# Side-chain swaps in an antibody Fv against a desulfoferrodoxin domain protein

Target sequence: MRHICLTFAAVLIAGPLLAHEPEILGVRVEKSGTGLQVAVTLMHPDTGWDHYVDGWEVLDAEGNRLGYRLLHHPHVEEQPFTRSLNDLALPDGAQEIFVRAHCSVDGWNSEIFRVALEP

Starting Fv: VH: EVQLQESGPSLVKPSQTLSLTCSVTGVTRKNYIVNWIRKFPGNKFEYMGYILYSGVTVYNPSLKSRISFTRDTSKNQFYLKLNSVTTEDTATYYCAILLEDIWGAGTTVTVSS VL: DVVMTQSPVSLPVSLGDQASISCRSSQSLYHDDDGNLLHWFLQKPGQSPKLLIYKASNRASGVPDRFSGSGSGTDFTFKISRVEAEDLGVYFCFQNAYNPFTFGGGTKLEIK

Modelled complex:
Amino acid sequence: MRHICLTFAAVLIAGPLLAHEPEILGVRVEKSGTGLQVAVTLMHPDTGWDHYVDGWEVLDAEGNRLGYRLLHHPHVEEQPFTRSLNDLALPDGAQEIFVRAHCSVDGWNSEIFRVALEP
Amino acid sequence: EVQLQESGPSLVKPSQTLSLTCSVTGVTRKNYIVNWIRKFPGNKFEYMGYILYSGVTVYNPSLKSRISFTRDTSKNQFYLKLNSVTTEDTATYYCAILLEDIWGAGTTVTVSS
Amino acid sequence: DVVMTQSPVSLPVSLGDQASISCRSSQSLYHDDDGNLLHWFLQKPGQSPKLLIYKASNRASGVPDRFSGSGSGTDFTFKISRVEAEDLGVYFCFQNAYNPFTFGGGTKLEIK
Repeated sequence: MRHICLTFAAVLIAGPLLAHEPEILGVRVEKSGTGLQVAVTLMHPDTGWDHYVDGWEVLDAEGNRLGYRLLHHPHVEEQPFTRSLNDLALPDGAQEIFVRAHCSVDGWNSEIFRVALEP
Repeated sequence: EVQLQESGPSLVKPSQTLSLTCSVTGVTRKNYIVNWIRKFPGNKFEYMGYILYSGVTVYNPSLKSRISFTRDTSKNQFYLKLNSVTTEDTATYYCAILLEDIWGAGTTVTVSS
Repeated sequence: DVVMTQSPVSLPVSLGDQASISCRSSQSLYHDDDGNLLHWFLQKPGQSPKLLIYKASNRASGVPDRFSGSGSGTDFTFKISRVEAEDLGVYFCFQNAYNPFTFGGGTKLEIK
């Protein structure tokens, strides 16, 4: 079972705040073994260890963290880039998840990327 | 050059909160990750979780209901609190920047009446 | 939790012998984007752990070339080509691919 929800909202929300916030270009959700694989594609002008996307998280509708993906190094040249979480456990009957990224300087994104889960 | 030092009580009574401090010296960068790890009697390690300098925390789910990490970047100090301790929490506690191979000396905490 | 199974639990050797330690994970530690997130530490009595090998096969700074690591996915091997007295202690594999990060049970390298 495979579900893909892509939202290209970067141009629509390209106000002054986007200079420093990671942009989530898309989220892919697939069944993987005993849980879900969530793959997140990001764009951010990483400059090195002093300014980069250092992780992202998946939340349920109540804002509880379902998973956290540590990004082990800056991605100065590799842009956009995709990283994944495997084996993510979801509450029964969940119909959506949310993703937000964290920048080492600016903190968590001000906006959260919603992913509708398909039955 | 970079050094980590754990500090805190060596003896804690059951049901109390264990509080430890990791002091970081010799660092000028703001991009390191402080890992908390404990070693039980019998040479068994348990990874407790980590805190980024930026403040993001990740906990071992087995400890999530009892553990919290905080930090004070003005002092380069990172804190661990573990609530409701039992004798099973008796261990040597380490803070570390793992893959840079920087470890504190460890602090042994005994939980006993 | 990812279970890390080390074997043997104890490895008696004579100085100058080769030593080989196995670590098996319950899930693949290979991430196409990050490589094999499997690492090897040594802890000597009374000391903090020391990193020897990171990402399965890379020697950490200052680690002699008699130490090596290999493997991918779920099966990993750590080797010492010629054991010296300073190599005695307990060796641990460690994964940081899945939360919670987990250690193997350890392998004690000791003199016969």

The target is a desulfoferrodoxin ferrous iron-binding domain-containing protein from Roseobacteraceae. The site spans strand residues, including Asp54, Tyr68, Arg69, Leu70, Arg83, Ser84 and His102, and loop residues, including Trp49, Asp50, Arg65, His72, His73, His75 and Trp108.

Binder residues are marked VH or VL, and unmarked residues are the target's. Numbering is sequential along each chain. All structures and binding effects here are computed, not measured.

## Mutant 1

Problem: VH Val58 rests against Tyr68, VL Gln27 grazes Asp87, and VL Asp34 forms salt bridges with Arg69 and Arg83. Does VH V58Y with VL Q27A/D34N make the predicted association less stable?

Solution: Yes, it is predicted to be far less stable, and the starting design stays. No reliable pose emerges. Lost charge at VL 34 or added bulk at VH 58 could be responsible.

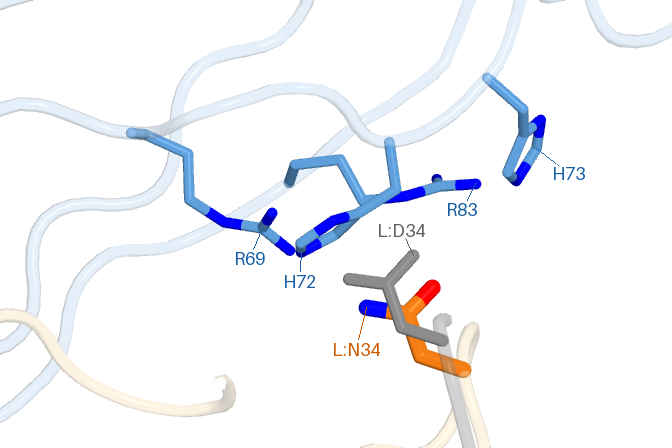
VL D34N is laid onto the earlier pose, with the old side chain gray, the new one orange, and target Arg69, His72, His73 and Arg83 blue. In every panel, a dashed line is a polar contact in that particular model; the text counts only contacts that most of the models share.

## Mutant 2

Problem: VH Thr28 has no lasting target contact, VH Ser54 hydrogen-bonds to Asp54, and VL Tyr98 lies against Asn86 and hydrogen-bonds to it. Would you call VH T28P/S54G with VL Y98Q a gain or a loss for binding?

Solution: A large predicted gain, making this the best design so far. VH Pro28 and VH Gly54 make no lasting contact, and VL Gln98 only brushes Asn86 and Asp87. VH Arg29 replaces VH Asn31 against Trp49, while VH Leu52 leaves Leu70. These contacts do not readily explain the gain, though proline may favor a useful shape of CDR-H1.

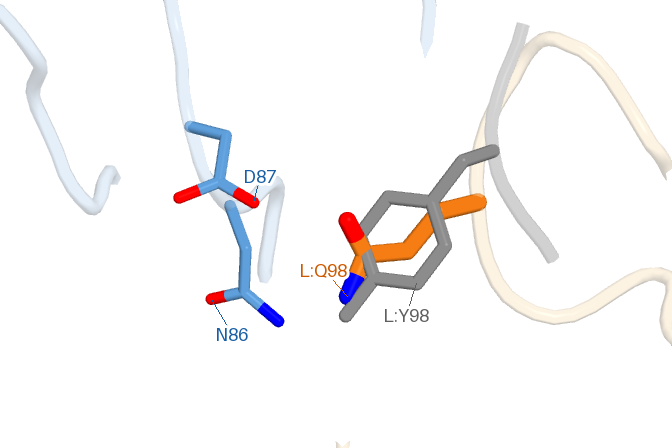
VL Y98Q is shown with target Asn86 and Asp87.

## Mutant 3

Problem: VH Leu52 touches Asp54, and the VH Thr57 backbone hydrogen-bonds to Arg65. VL Asp32 pairs with Arg69, lies against Arg83 and Ser84, and hydrogen-bonds to the Ser84 backbone and side chain. Explain whether VH L52R/T57I with VL D32Y gains or loses predicted affinity.

Solution: It loses much of its predicted affinity and is dropped. The binder cannot be placed reliably. A plausible cause is that tyrosine cannot reproduce the salt bridge of VL Asp32, although the VH swaps may contribute.

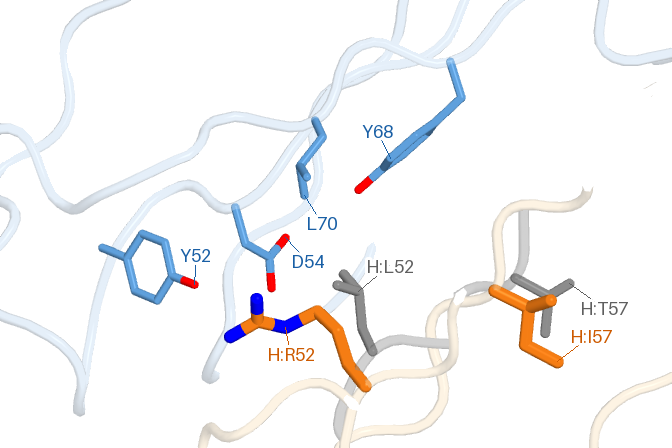
VH L52R/T57I is laid onto the earlier pose beside target Tyr52, Asp54, Tyr68 and Leu70.

## Mutant 4

Problem: VH Val56 nestles among Tyr68, His102 and Trp108, VL Asp34 bridges Arg69 and Arg83, and VL Leu37 grazes His72. Does VH V56W with VL D34E/L37Y hurt binding?

Solution: Yes, predicted binding suffers badly, and the swaps are discarded. No trustworthy pose results. Charge is conserved but every side chain grows, which suggests crowding, perhaps where tryptophan meets the target's aromatic rings.

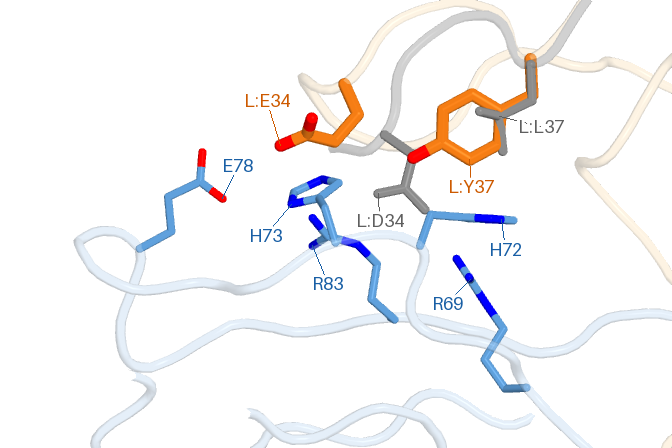
VL D34E/L37Y is laid onto the earlier pose near target Arg69, His72, His73, Glu78 and Arg83.

## Mutant 5

Problem: VH Arg29 lies against Trp49, VH Asn31 hydrogen-bonds to the Trp49 backbone and touches Ser104, and VL Asn99 hydrogen-bonds to the Tyr68 backbone. Does VH R29Y/N31V with VL N99W make the association less stable?

Solution: Yes, the modelled association is much less stable, so the mutant is set aside. Its placement is uncertain. Both asparagine swaps remove amides suited to bonding with the target's backbone, which may account for the loss.

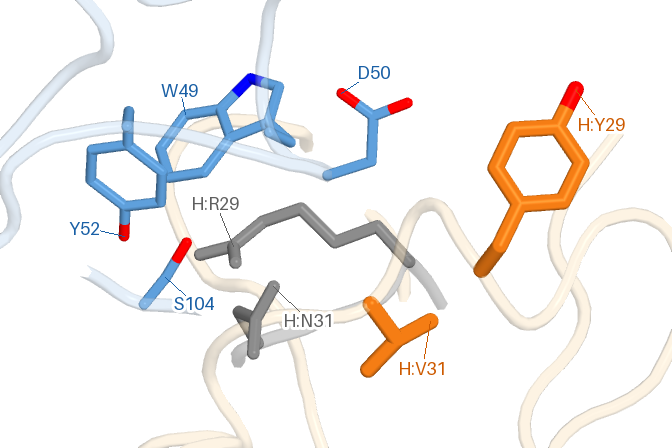
VH R29Y/N31V is shown with target Trp49, Asp50, Tyr52 and Ser104.

## Mutant 6

Problem: VL Asp34 forms salt bridges with Arg69 and Arg83 and presses against the latter. In your view, is VL D34F a gain or a loss for binding?

Solution: A large predicted loss, so aspartate stays. There is no dependable pose, but this swap alone is responsible. The polar, positively charged surroundings probably suit a short acid better than a bulky nonpolar ring. The asparagine and glutamate mutants fit that reading, though both carry other swaps.

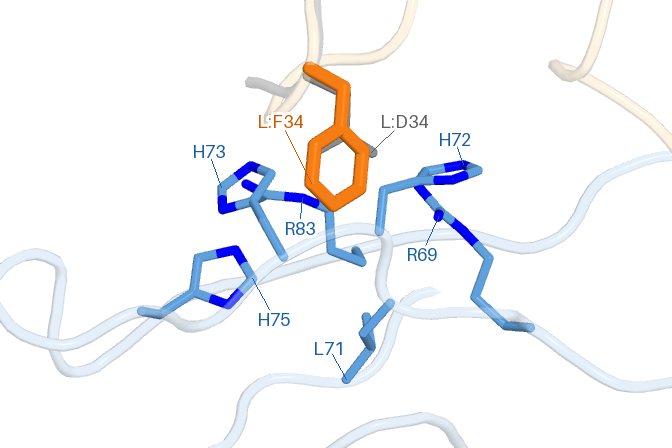
VL D34F is laid onto the earlier pose among target Arg69, Leu71, His72, His73, His75 and Arg83.

## Mutant 7

Problem: VH Lys30, in CDR-H1, rests against Asp50. Explain whether VH K30P gains or loses predicted affinity compared with the best design so far.

Solution: It gains predicted affinity and is carried forward. VH Pro30 keeps the Asp50 contact and also reaches Trp49. Proline sits well against aromatic rings and restricts backbone motion, and either effect could outweigh giving up a positive charge near an aspartate.

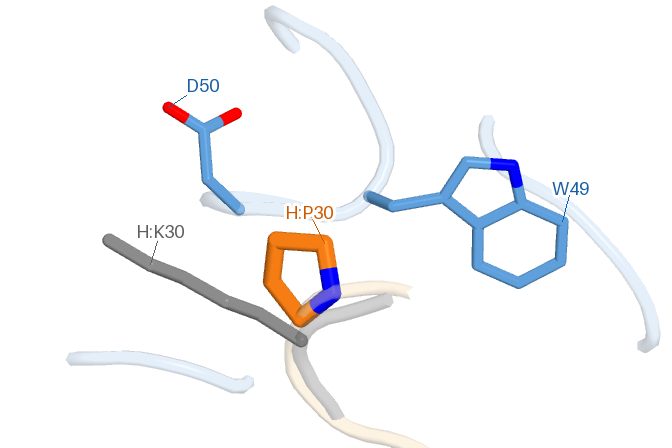
VH K30P is shown with target Trp49 and Asp50.

## Mutant 8

Problem: VH Pro30 touches Trp49 and Asp50, VH Tyr50 lies against Tyr68 and Leu70, and VL Asp32 engages Arg69, Arg83 and Ser84. Does VH P30A/Y50W with VL D32S hurt binding?

Solution: Yes, it greatly hurts predicted binding and is not kept. No convincing pose forms. The loss could come from removing the proline ring, enlarging the aromatic at VH 50, or taking away the charge that pairs with Arg69.

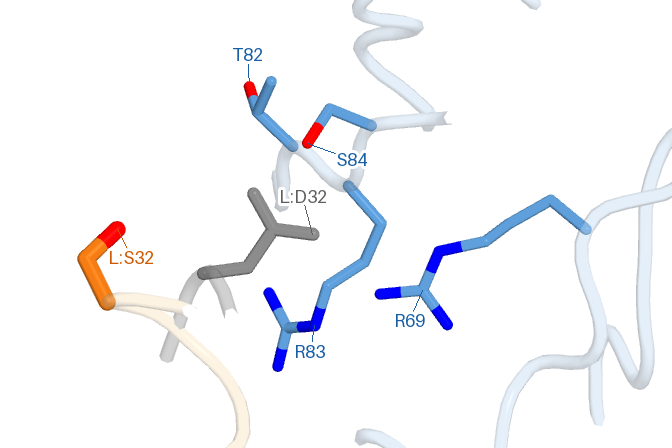
VL D32S is shown with target Arg69, Thr82, Arg83 and Ser84.

## Mutant 9

Problem: VH Gly54 has no lasting contact, VL His31 touches Arg69 and hydrogen-bonds to the Ser84 backbone, and VL Asn99 hydrogen-bonds to the Tyr68 backbone. Does VH G54S with VL H31D/N99D make the association less stable?

Solution: No, it is predicted to be more stable, and this becomes the best design so far. VL Asp31 forms a salt bridge with Arg69, while VL Asp34 gives up its own bridge to that arginine. VL Asp33 gains hydrogen bonds to His73 and His75. The restored VH Ser54 only skims Asp54, His102 and Ser104, and VL Asp99 just reaches Tyr68. VH Asn31 leaves Ser104, and VL Asp32 sits less snugly against Ser84. A more acidic CDR-L1 probably suits this arginine and histidine patch, but no swap can be credited alone.

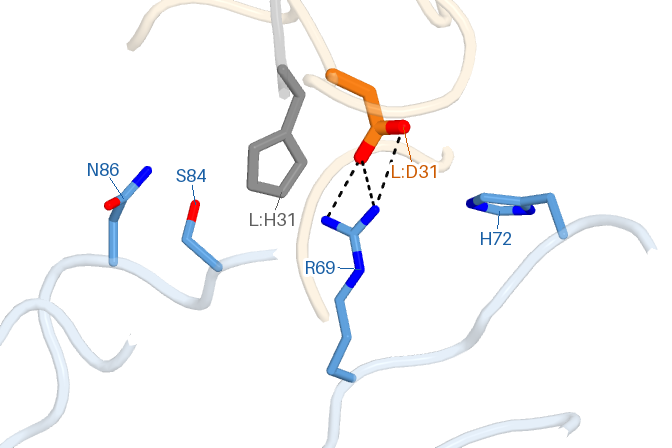
VL H31D is shown with target Arg69, His72, Ser84 and Asn86.

## Mutant 10

Problem: VH Arg29 touches Trp49, VH Asn31 hydrogen-bonds to the Trp49 backbone, and VH Val56 sits among Tyr68, His102 and Trp108. Would you judge VH R29H/N31H/V56I a gain or a loss for binding?

Solution: A large computed loss, so nothing is carried forward. VH Ile56 keeps valine's partners. VH His31 lies against Trp49, Asp50 and Tyr52 and hydrogen-bonds to the Asp50 backbone, but VH His29 and VH Pro30 lose their hold, and VL Asn96 loses its backbone hydrogen bond to His72. The histidines may rearrange CDR-H1, so that one residue gains contacts at its neighbors' expense.

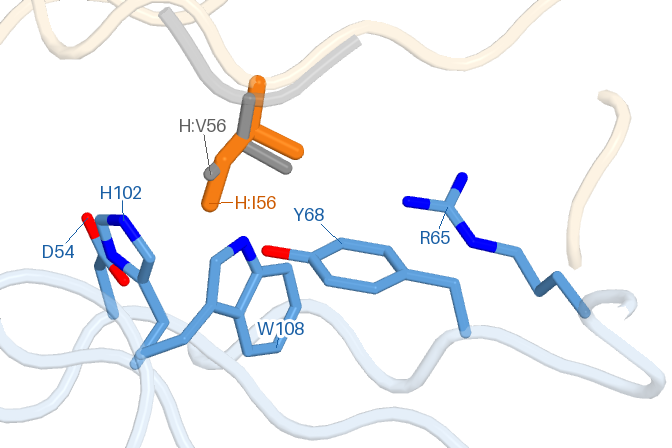
VH V56I is shown with target Asp54, Arg65, Tyr68, His102 and Trp108.

## Mutant 11

Problem: VH Ile33 touches Leu70, and VH Leu52 touches Asp54. VL Asp33 pairs with Arg83 and hydrogen-bonds to His73 and His75. Explain whether VH I33N/L52D with VL D33N gains or loses predicted affinity.

Solution: Predicted affinity falls steeply, and the mutant is dropped. Without a reliable pose, chemistry offers the only clues: the swaps put a polar group beside Leu70, set an acid near Asp54, and neutralize a partner of Arg83.

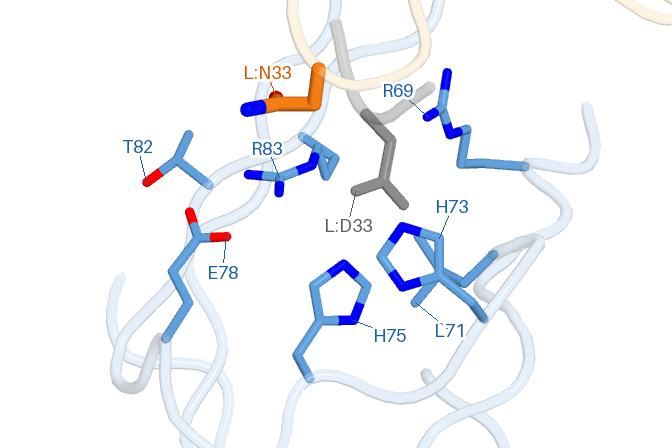
VL D33N is laid onto the earlier pose near target Arg69, His73, His75 and Arg83.

## Mutant 12

Problem: VH Pro30 contacts Trp49 and Asp50, VH Tyr50 contacts Tyr68 and Leu70, and VL Phe101 grazes Leu70. Does VH P30F/Y50H with VL F101Y hurt binding?

Solution: Yes, modelled binding is far weaker, and the best design so far stands. VH Phe30 keeps only Asp50, VH His50 merely brushes Tyr68, and VL Tyr101 still grazes Leu70. VH Asn31 trades its Trp49 backbone hydrogen bond for bonds to Tyr52 and Asp54, and VL Asn96 loses its bond to His72. Reduced nonpolar contact around Trp49, Tyr68 and Leu70 is a likely cause.

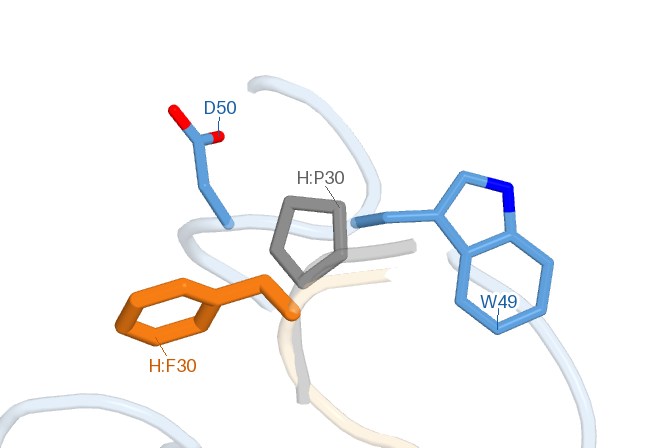
VH P30F is shown with target Trp49 and Asp50.

## Mutant 13

Problem: VH Val58 touches Tyr68, VL Asp32 engages Arg69, Arg83 and Ser84, and VL Leu37 rests against His72. Does VH V58F with VL D32W/L37M make the association less stable?

Solution: Yes, the computed association is less stable, and the swaps are not kept. VL Met37 still meets His72, but VH Phe58 only skims Arg65, VL Trp32 finds no lasting partner, and VL Asp33 sits less closely against His73. Both new aromatics seem to give up useful contacts without replacing them.

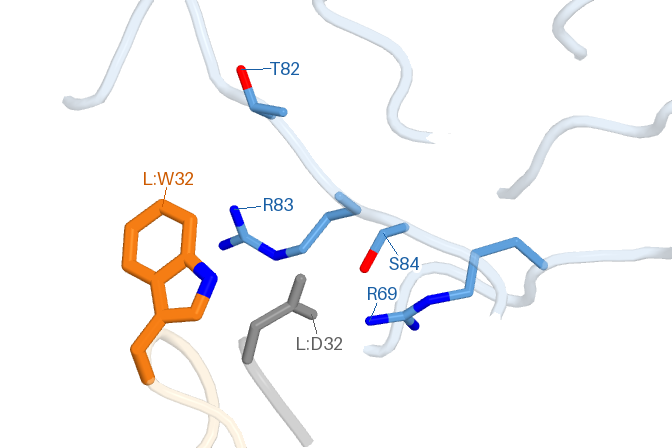
VL D32W is shown with target Arg69, Thr82, Arg83 and Ser84.

## Mutant 14

Problem: VH Ile33 touches Leu70, VH Tyr50 touches Tyr68 and Leu70, and VL Asp33 engages His73, His75 and Arg83. Do you expect VH I33L/Y50A with VL D33N to be a gain or a loss for binding?

Solution: A large predicted loss, and the mutant is discarded. The binder moves on the target. VH Leu33 keeps Leu70, VH Ala50 loses contact, and VL Asn33 turns to Phe81 and the Thr82 backbone. VL Asp32 loses Arg69, Arg83 and the Ser84 backbone, while new contacts include a salt bridge from VL Asp31 to Arg83. Removing the ring, the charge, or both may free the binder to slide.

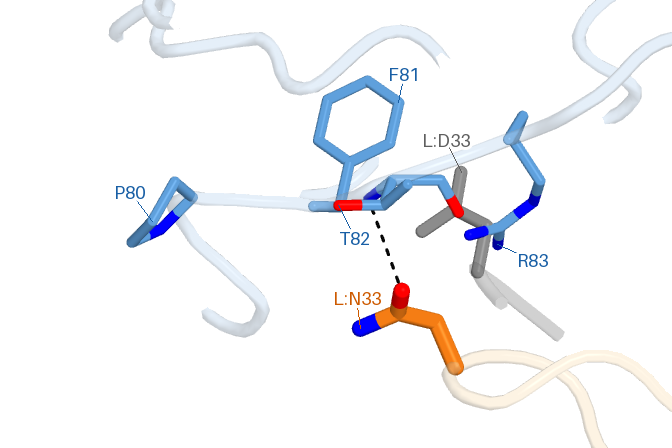
VL D33N is shown with the old binder laid onto the new pose, beside target Pro80, Phe81, Thr82 and Arg83.

## Mutant 15

Problem: VH Tyr50 lies against Tyr68 and Leu70, VH Ser54 skims Asp54, His102 and Ser104, and VL Asp99 grazes Tyr68. Explain whether VH Y50Q/S54F with VL D99E gains or loses predicted affinity.

Solution: It loses a great deal of predicted affinity and is not kept. No credible pose emerges. As in the other mutants at VH 50, losing tyrosine's fit may matter, and phenylalanine may be too large for VH 54.

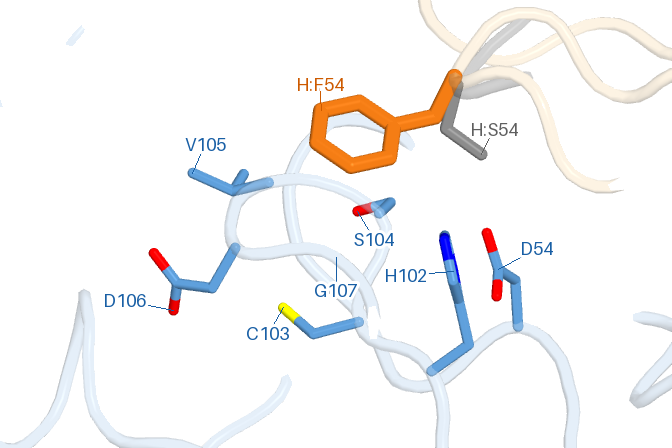
VH S54F is laid onto the earlier pose near target Asp54, His102 and Ser104.

## What this target wants from a binder

The best design overall carries VH T28P/K30P and VL H31D/Y98Q/N99D, and is predicted to bind far better than the starting Fv.

Final Fv: VH: EVQLQESGPSLVKPSQTLSLTCSVTGVPRPNYIVNWIRKFPGNKFEYMGYILYSGVTVYNPSLKSRISFTRDTSKNQFYLKLNSVTTEDTATYYCAILLEDIWGAGTTVTVSS VL: DVVMTQSPVSLPVSLGDQASISCRSSQSLYDDDDGNLLHWFLQKPGQSPKLLIYKASNRASGVPDRFSGSGSGTDFTFKISRVEAEDLGVYFCFQNAQDPFTFGGGTKLEIK

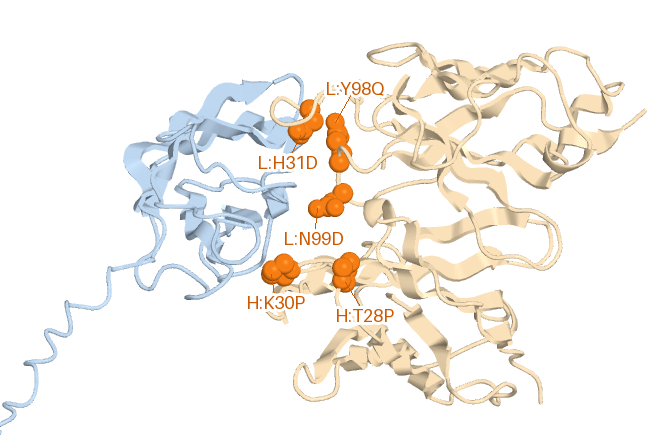
The final complex shows the target in pale blue, the binder in pale orange, and the side chains that differ from the start as orange spheres.

The predictions favor short acidic side chains at VL 31 to 34. VL Asp31 and VL Asp32 pair with Arg69, VL Asp32 also bonds to Ser84, and VL Asp33 engages Arg83, His73 and His75. VL Asp34 meets His72 and His73, with VL Leu37 and VL Asn96 also holding His72.

Around Tyr68 and Leu70, they favor VH Tyr50 flanked by modest aliphatic residues: VH Ile33, VH Val56 and VH Val58. Nearby, VH Leu52 meets Asp54 and the VH Thr57 backbone bonds to Arg65. At Trp49 and Asp50, they favor VH Pro30, the only improvement traced to a single swap, between VH Arg29 and VH Asn31.

The predictions disfavor phenylalanine at VL 34. Less certainly, because the swaps come in groups, they also disfavor neutralizing VL Asp32 or VL Asp33, replacing VH Tyr50, charging VH 52, and putting large aromatics at VH 54, 56 or 58.